Q: The target is ribonuclease VapC from the DPANN group, with this sequence: MTLLLDTSVLIAIEKKEAHIKEKLNQIRKQHQTIPAISLITYTEMITGYKKREIKNQEKAIGFLNNFTFLPATKETATILANLKYTYDQKGNTPSLADLFIAAQAKEHHLTLITKDKDFERIDEIDKIILA

The starting minibinder is: SKEEDRLMKQLNKTHAKAMAVHKKVMAKEKKLIAIGGLGDPGKDPPLYKKWEALRKKRKALVDKWEDIVLAL

Predicted complex (target, then binder):
């Protein structure tokens, strides 16, 4: 198992939320590599640092760079297009950002770790939704 | 703080080591897959043993990395 963490989980880690620490420790045996983050997640974290005008953005970015960054590829784009078509046909399409995260999870065979219940309905990916 | 700076240095160092070992794991794994040896250690026992040792080293580094992340 290789993990993909989204913005909700990274924020919970930064806030030192005990439930996140406990859950990550429970699943430690199941993963063998440094967890990944999506291009979208990296973008959202950087945007948040800028909006909050945090005093040490370089240090915060340095922490973020300790995760495995996933660049966008043509395969990412193809999977994203297929997901968007599928969910447009069903109606009530997830956001493009959520579909992009799902596309990278599918592309790399990752398990998405998230607090965002909106991912429950994206059937094409393995996921662990946290409280 | 000085403790946070120390932990960040350890995190960066541990991350670099984990990624270096990971590259070696993937290179050995690719060779094993090419000969059908990932499910059959008898195909190339020295290569399989090296691959296993590297995987164990990677896991130890990833665990250390996670301990530091959760301590920050």
């Amino acid at each position: 198992m290789t993990l993909l963490l989204d913005t909700s989980v990274l924020i919970a880690i930064e806030k030192k939320e005990a439930h996140i620490k406990e859950k990550l420790n429970q699943i430690r045996k199941q993963h063998q590599t440094i967890p990944a983050i999506s291009l979208i997640t990296y973008t959202e974290m950087i945007t948040g640092y800028k909006k909050r005008e945090i005093k040490n953005q370089e240090k915060a970015i340095g922490f973020l760079n300790n995760f495995t960054f996933l660049p966008a590829t043509k395969e990412t784009a193809t999977i994203l297009a297929n997901l968007k078509y599928t969910y447009d046909q069903k109606g009530n399409t997830p956001s493009l950002a959520d579909l992009f995260i799902a596309a990278q999870a599918k592309e790399h065979h990752l398990t998405l770790i998230t607090k965002d219940k909106d991912f429950e309905r994206i059937d094409e990916i393995d996921k662990i939704i946290l409280a | 703080s000085k403790e946070e700076d120390r932990l960040m240095k350890q995190l960066n160092k541990t991350h670099a080591k984990a990624m270096a070992v990971h590259k070696k794991v993937m290179a050995k794994e690719k060779k094993l897959i090419a000969i059908g040896g990932l499910g059959d250690p008898g195909k190339d026992p020295p290569l399989y043993k090296k691959w296993e040792a590297l995987r164990k080293k990677r896991k130890a580094l990833v665990d250390k990395w996670e301990d530091i992340v959760l301590a920050l």

A: Every structure and binding outcome here comes from a predictive model, and none has been measured.

Q: With the starting design as the reference, what does the binder mutation p.Ala18Met do in helix 1?

A: It is expected to reduce affinity sharply. Ala18 only grazes target Ile34, and with methionine the model cannot place the binder reliably. There may be too little room for a longer side chain.

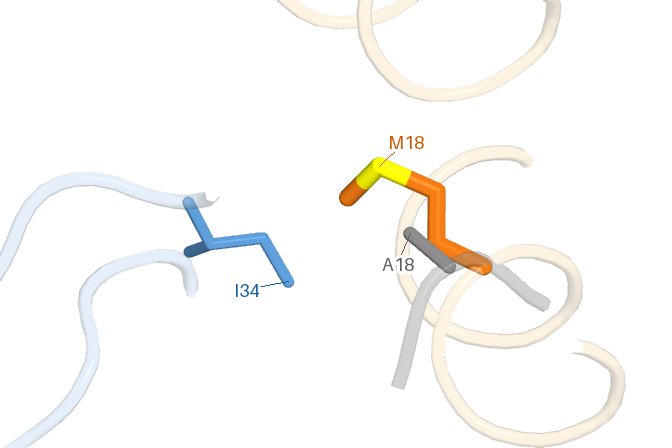
Close-up of p.Ala18Met beside target Ile34, with the old side chain gray, the new one orange and the target blue. Only one of the repeated predictions is pictured each time, with dashes for its possible hydrogen bonds; the discussion ignores those that don't recur across predictions.

Q: What about p.Ser1Gln, at the binder's N-terminus?

A: It underperforms badly in silico. Ser1 makes only glancing contact with target Lys59, yet the variant has no dependable binding position. So slight a contact does not explain the loss.

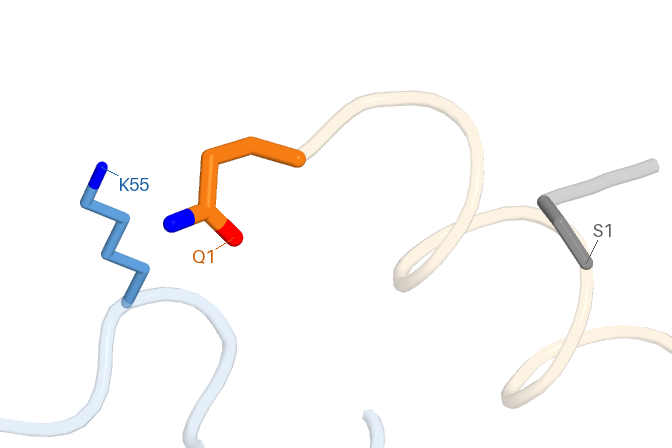
p.Ser1Gln laid onto the earlier design's pose, with target Lys55.

Q: And p.Met8Gln, in helix 1?

A: The variant is expected to be a much weaker binder. Met8 rests against target Phe63, while glutamine leaves the docking uncertain. A polar amide is probably a poor substitute for an oily side chain beside that ring.

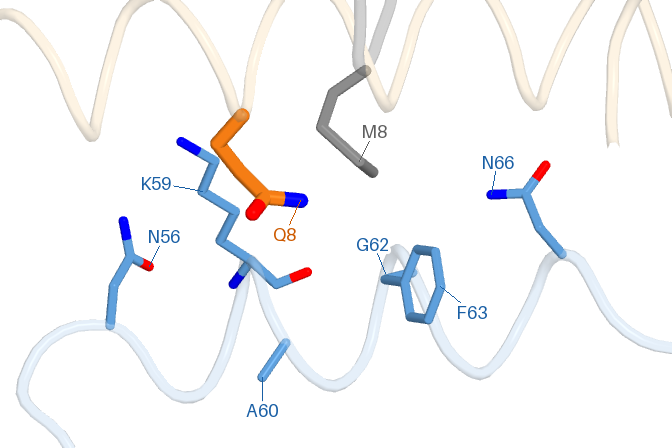
p.Met8Gln laid onto the earlier design's pose, near target Lys59, Phe63 and Asn66.

Q: How does p.Arg55Asn fare, in helix 2?

A: It is far inferior by the score. Arg55 just brushes target Gln32, and asparagine keeps no lasting contact. Length or positive charge may matter here, though the contacts alone say little.

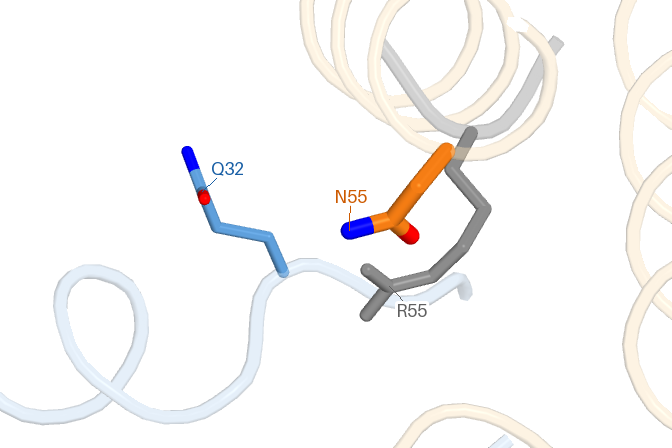
p.Arg55Asn with target Gln32.

Q: What follows from p.Lys59Pro, further along that helix?

A: A large drop in affinity is expected. Binder Lys59 hydrogen-bonds to the backbone of target Arg28 and His31 and lies against Gln32. Proline retains none of this, and may also distort the helix.

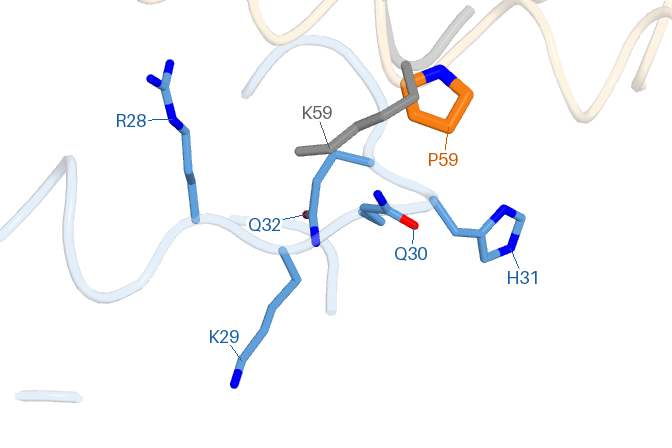
p.Lys59Pro with the target stretch from Arg28 to Gln32.

Q: What does p.Leu11Ile/p.Arg58Ala do, with a mutation in each helix?

A: The pair underperforms heavily in silico. Leu11 nestles against target Phe63 and Asn66, while Arg58 bonds to the backbone of target Gln32 and touches Thr33. The variant has no reliable pose. Altered branching or lost reach could each be responsible.

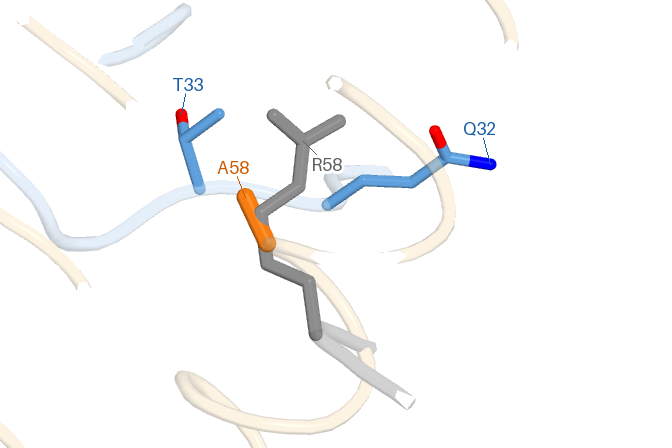
p.Arg58Ala with target Gln32 and Thr33.

Q: And p.Glu4Arg/p.Asn12Phe, both in helix 1?

A: This is expected to be a far weaker binder. Glu4 forms a salt bridge with target Lys59, and Asn12 hydrogen-bonds to target Asn66. The mutations reverse the charge and replace the amide with a bulky ring, and no convincing complex emerges. Their effects cannot be separated.

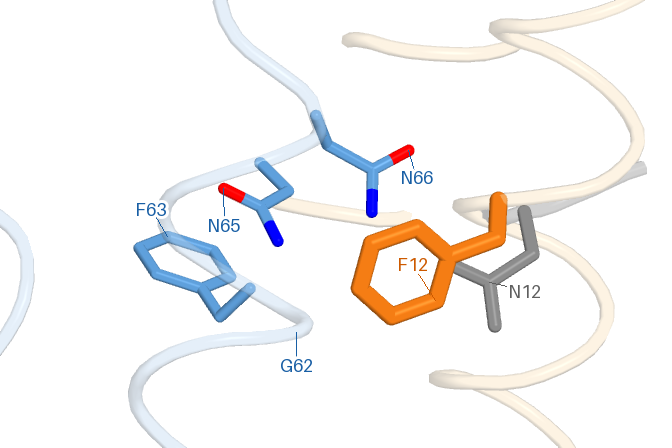
p.Asn12Phe laid onto the earlier design's pose, near target Phe63, Asn65 and Asn66.

Q: What happens with p.Glu66Gln, in helix 2?

A: It is expected to enhance affinity, and becomes the reference. Glu66 lies against target Arg28 and hydrogen-bonds to His31. Glutamine keeps the His31 bond, adds bonds to target Asn25 and the Leu24 backbone, and packs against Leu24. Binder Asp63 also gains a salt bridge with target Arg28. A neutral amide, able to donate hydrogen bonds, seems to suit this partly nonpolar site better than a charge.

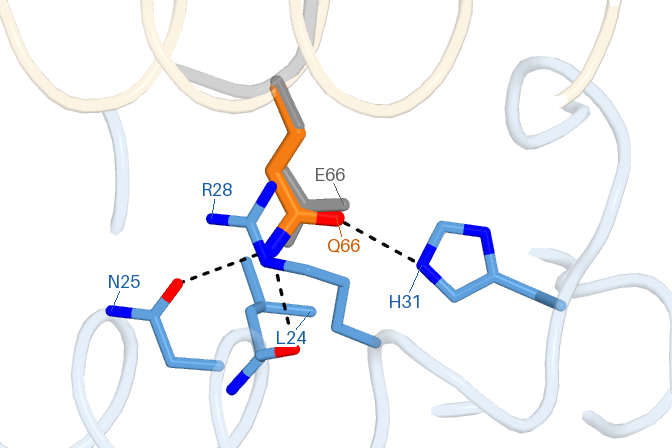
p.Glu66Gln among target Leu24, Asn25, Arg28 and His31.

Q: From there, what does p.Lys17Ala/p.Gln66Trp give?

A: It outperforms the reference in silico and replaces it, so both mutations carry forward. Position 17, in helix 1, has no steady target contact before or after. Trp66 trades glutamine's hydrogen bonds for packing against target Leu24, Arg28 and Pro35, while binder Ala18 and Asp63 lose packing against target Ile34 and Arg28, respectively. Burying a broad ring plausibly helps, but this step does not isolate it from p.Lys17Ala.

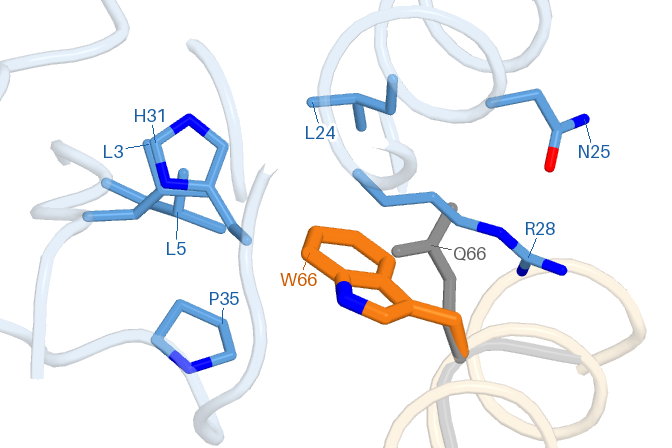
p.Gln66Trp among target Leu24, Arg28, His31 and Pro35.

Q: How does p.Asp5Glu/p.His15Leu compare, in helix 1?

A: It is inferior by the score. Glu5 loses the salt bridge that Asp5 makes with target Lys59. Leu15 still touches target Ile34 and Asn66, but lacks histidine's hydrogen bond to the Asn66 backbone. Binder Trp65 loses its bond to that backbone too, although binder Val62 gains contact with target Ile34. Either mutation could account for the decline.

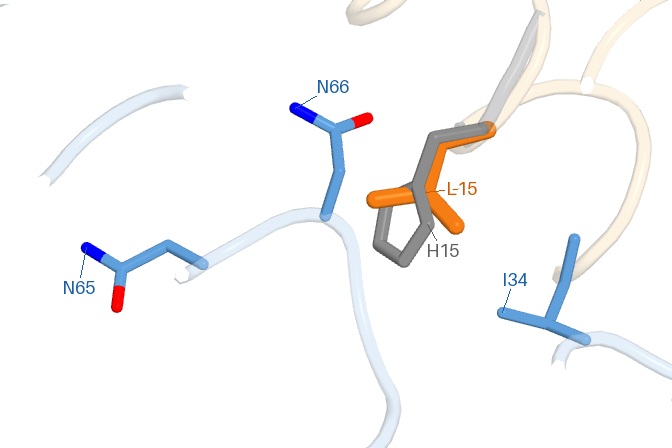
p.His15Leu with target Ile34, Asn65 and Asn66.

Q: What about p.Arg55Ala/p.Leu70Glu, in helix 2?

A: The pair is expected to reduce affinity greatly. In the reference, Arg55 hydrogen-bonds to target Gln32, and Leu70 packs against target Lys21 and bonds to it through its own backbone. The variant cannot be docked with confidence. Shortening position 55 or putting a charge in place of leucine might each be costly.

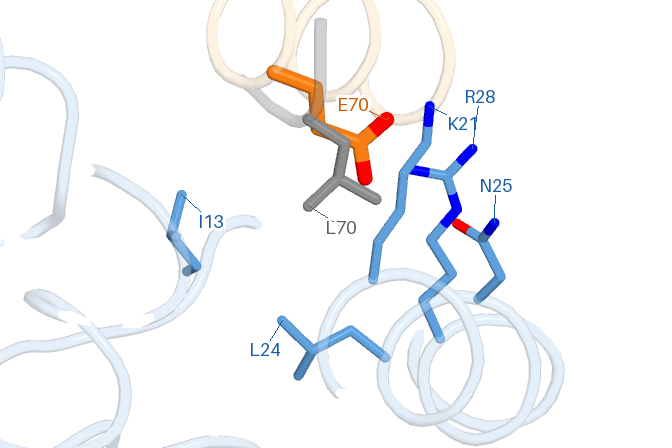
p.Leu70Glu near target Ile13, Lys21 and Leu24.

Q: And p.Arg55Lys on its own?

A: It is about level by the score, and the reference stays. Lysine gives up the hydrogen bond to target Gln32 and makes no steady contact, so that bond appears dispensable. Considering the asparagine and alanine variants too, a long, positive side chain may be what counts.

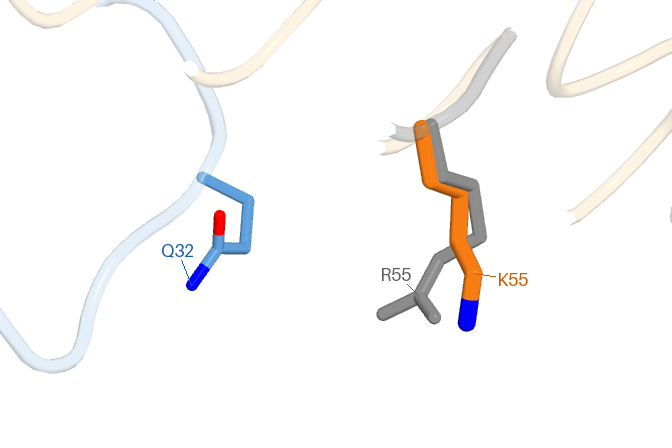
p.Arg55Lys with target Gln32.

Q: What does p.His15Phe do, in helix 1?

A: Affinity is expected to stay much the same, and His15 is retained. Phenylalanine loses the bond to the backbone of target Asn66, but keeps the packing against Ile34 and Asn66 and reaches target Phe67. Binder Ala18 also regains contact with target Ile34. The added packing may offset the missing bond.

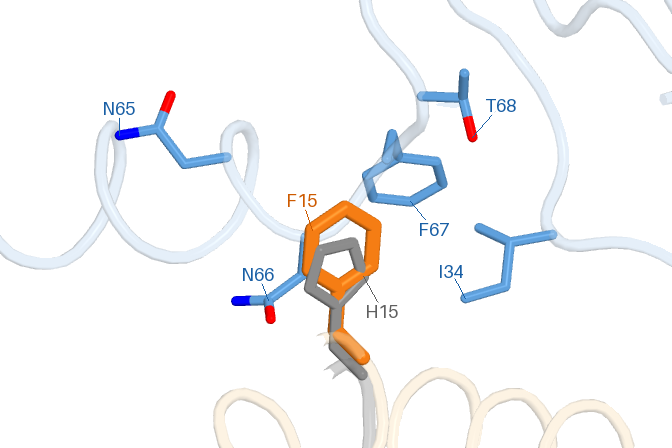
p.His15Phe with target Ile34, Asn66 and Phe67.

Q: How does p.Trp65Ala fare, in helix 2?

A: A much weaker binder is expected. Trp65 spans target Ile34, Pro35, Asn66 and Phe67 and hydrogen-bonds to the Asn66 backbone, whereas alanine holds on to none of them. Binder Lys59 loses its bonds to the target backbone, and new contacts appear, including binder Glu4 with target Lys16. This suggests that the binder shifts once the large ring no longer anchors it.

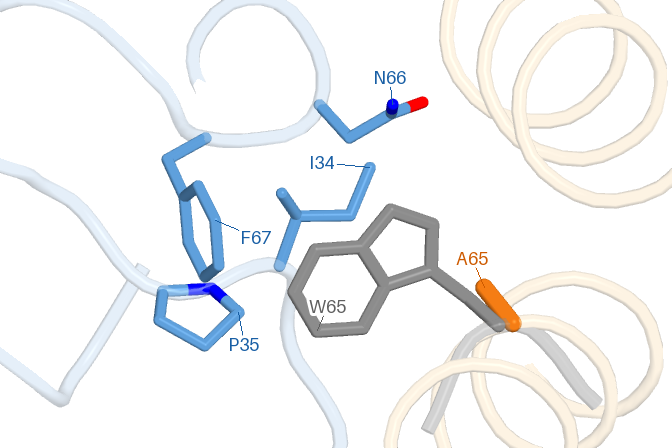
p.Trp65Ala with target Ile34, Pro35, Asn66 and Phe67.

Q: What about p.Lys59Arg/p.Leu72Phe, in helix 2 and at the C-terminus?

A: It is markedly inferior by the score. Arg59 still touches target Gln32, but bonds to the backbone of Lys29 instead of Arg28 and His31. Leu72 packs against target Phe63, while Phe72 merely skims target Lys16. Binder Met8 and Leu11 also leave target Phe63, binder His15 moves onto it, and binder Asp5 loses its salt bridge. Either larger side chain may be forcing this rearrangement.

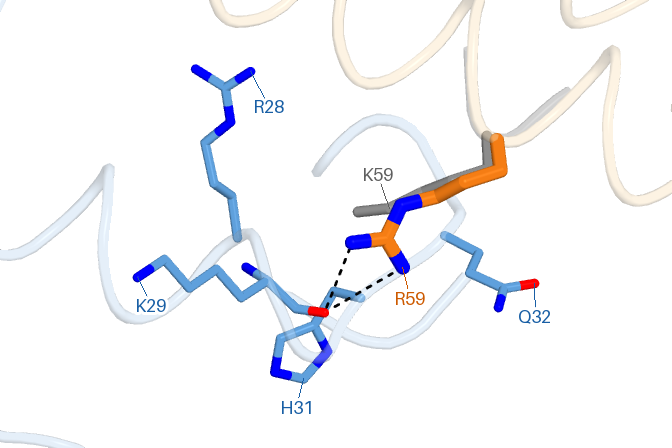
p.Lys59Arg with target Arg28, Lys29, His31 and Gln32.

Q: And p.Leu11Ser, in helix 1?

A: It underperforms by a wide margin in silico. Serine hydrogen-bonds to target Asn66, as does the backbone of binder Asn12, but leucine's packing against target Phe63 and Asn66 is gone. Binder Val69 and Leu72 lose contact with Phe63 as well. Leucine's nonpolar shape seems to hold this cluster together, and the new bonds do not compensate.

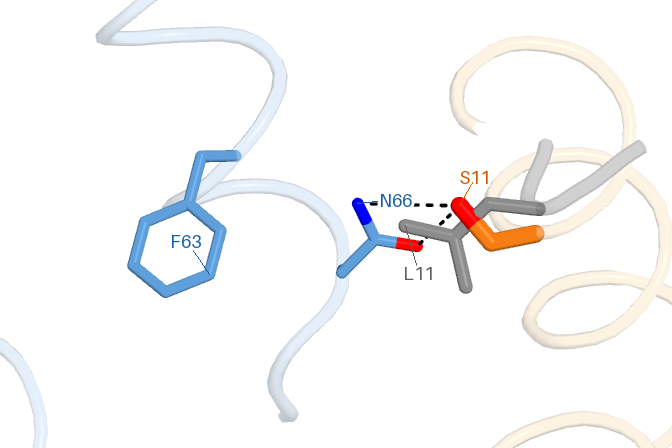
p.Leu11Ser with target Phe63 and Asn66.

Q: Which design is best overall?

A: The one carrying p.Lys17Ala/p.Glu66Trp relative to the start. It is expected to be a far stronger binder than the starting design, and its interface is predicted with confidence.

Its sequence is: SKEEDRLMKQLNKTHAAAMAVHKKVMAKEKKLIAIGGLGDPGKDPPLYKKWEALRKKRKALVDKWWDIVLAL

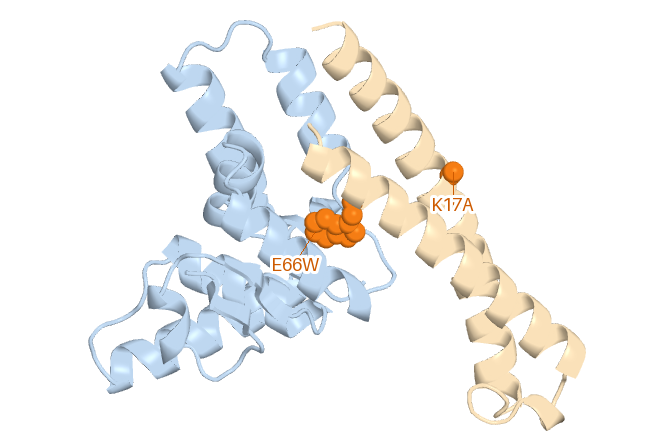
The whole final complex, with the target pale blue, the binder pale orange and side chains that differ from the start as orange spheres.

Q: What does this target want from a binder?

A: The predictions favor nonpolar cover for target Phe63, supplied by binder Met8, Leu11, Val69 and Leu72, and a large aromatic anchor, binder Trp65, across target Ile34, Pro35 and Phe67. At binder position 66 they prefer a neutral side chain to glutamate, with tryptophan, tested alongside Ala17, doing best against target Leu24, Arg28 and Pro35. Binder position 15 accepts either histidine or phenylalanine.

Around this core, they favor keeping binder Lys59 on the backbone of target Arg28 and His31, and arginine or lysine at binder position 55. Binder Asp5, Asn12, Arg58 and Leu70 also make contacts that look worth preserving, though each is changed only in combination.

They disfavor polar replacements at binder positions 8 and 11, methionine at 18, a short side chain at 55 or 65, proline at 59 and, for unclear reasons, glutamine at position 1.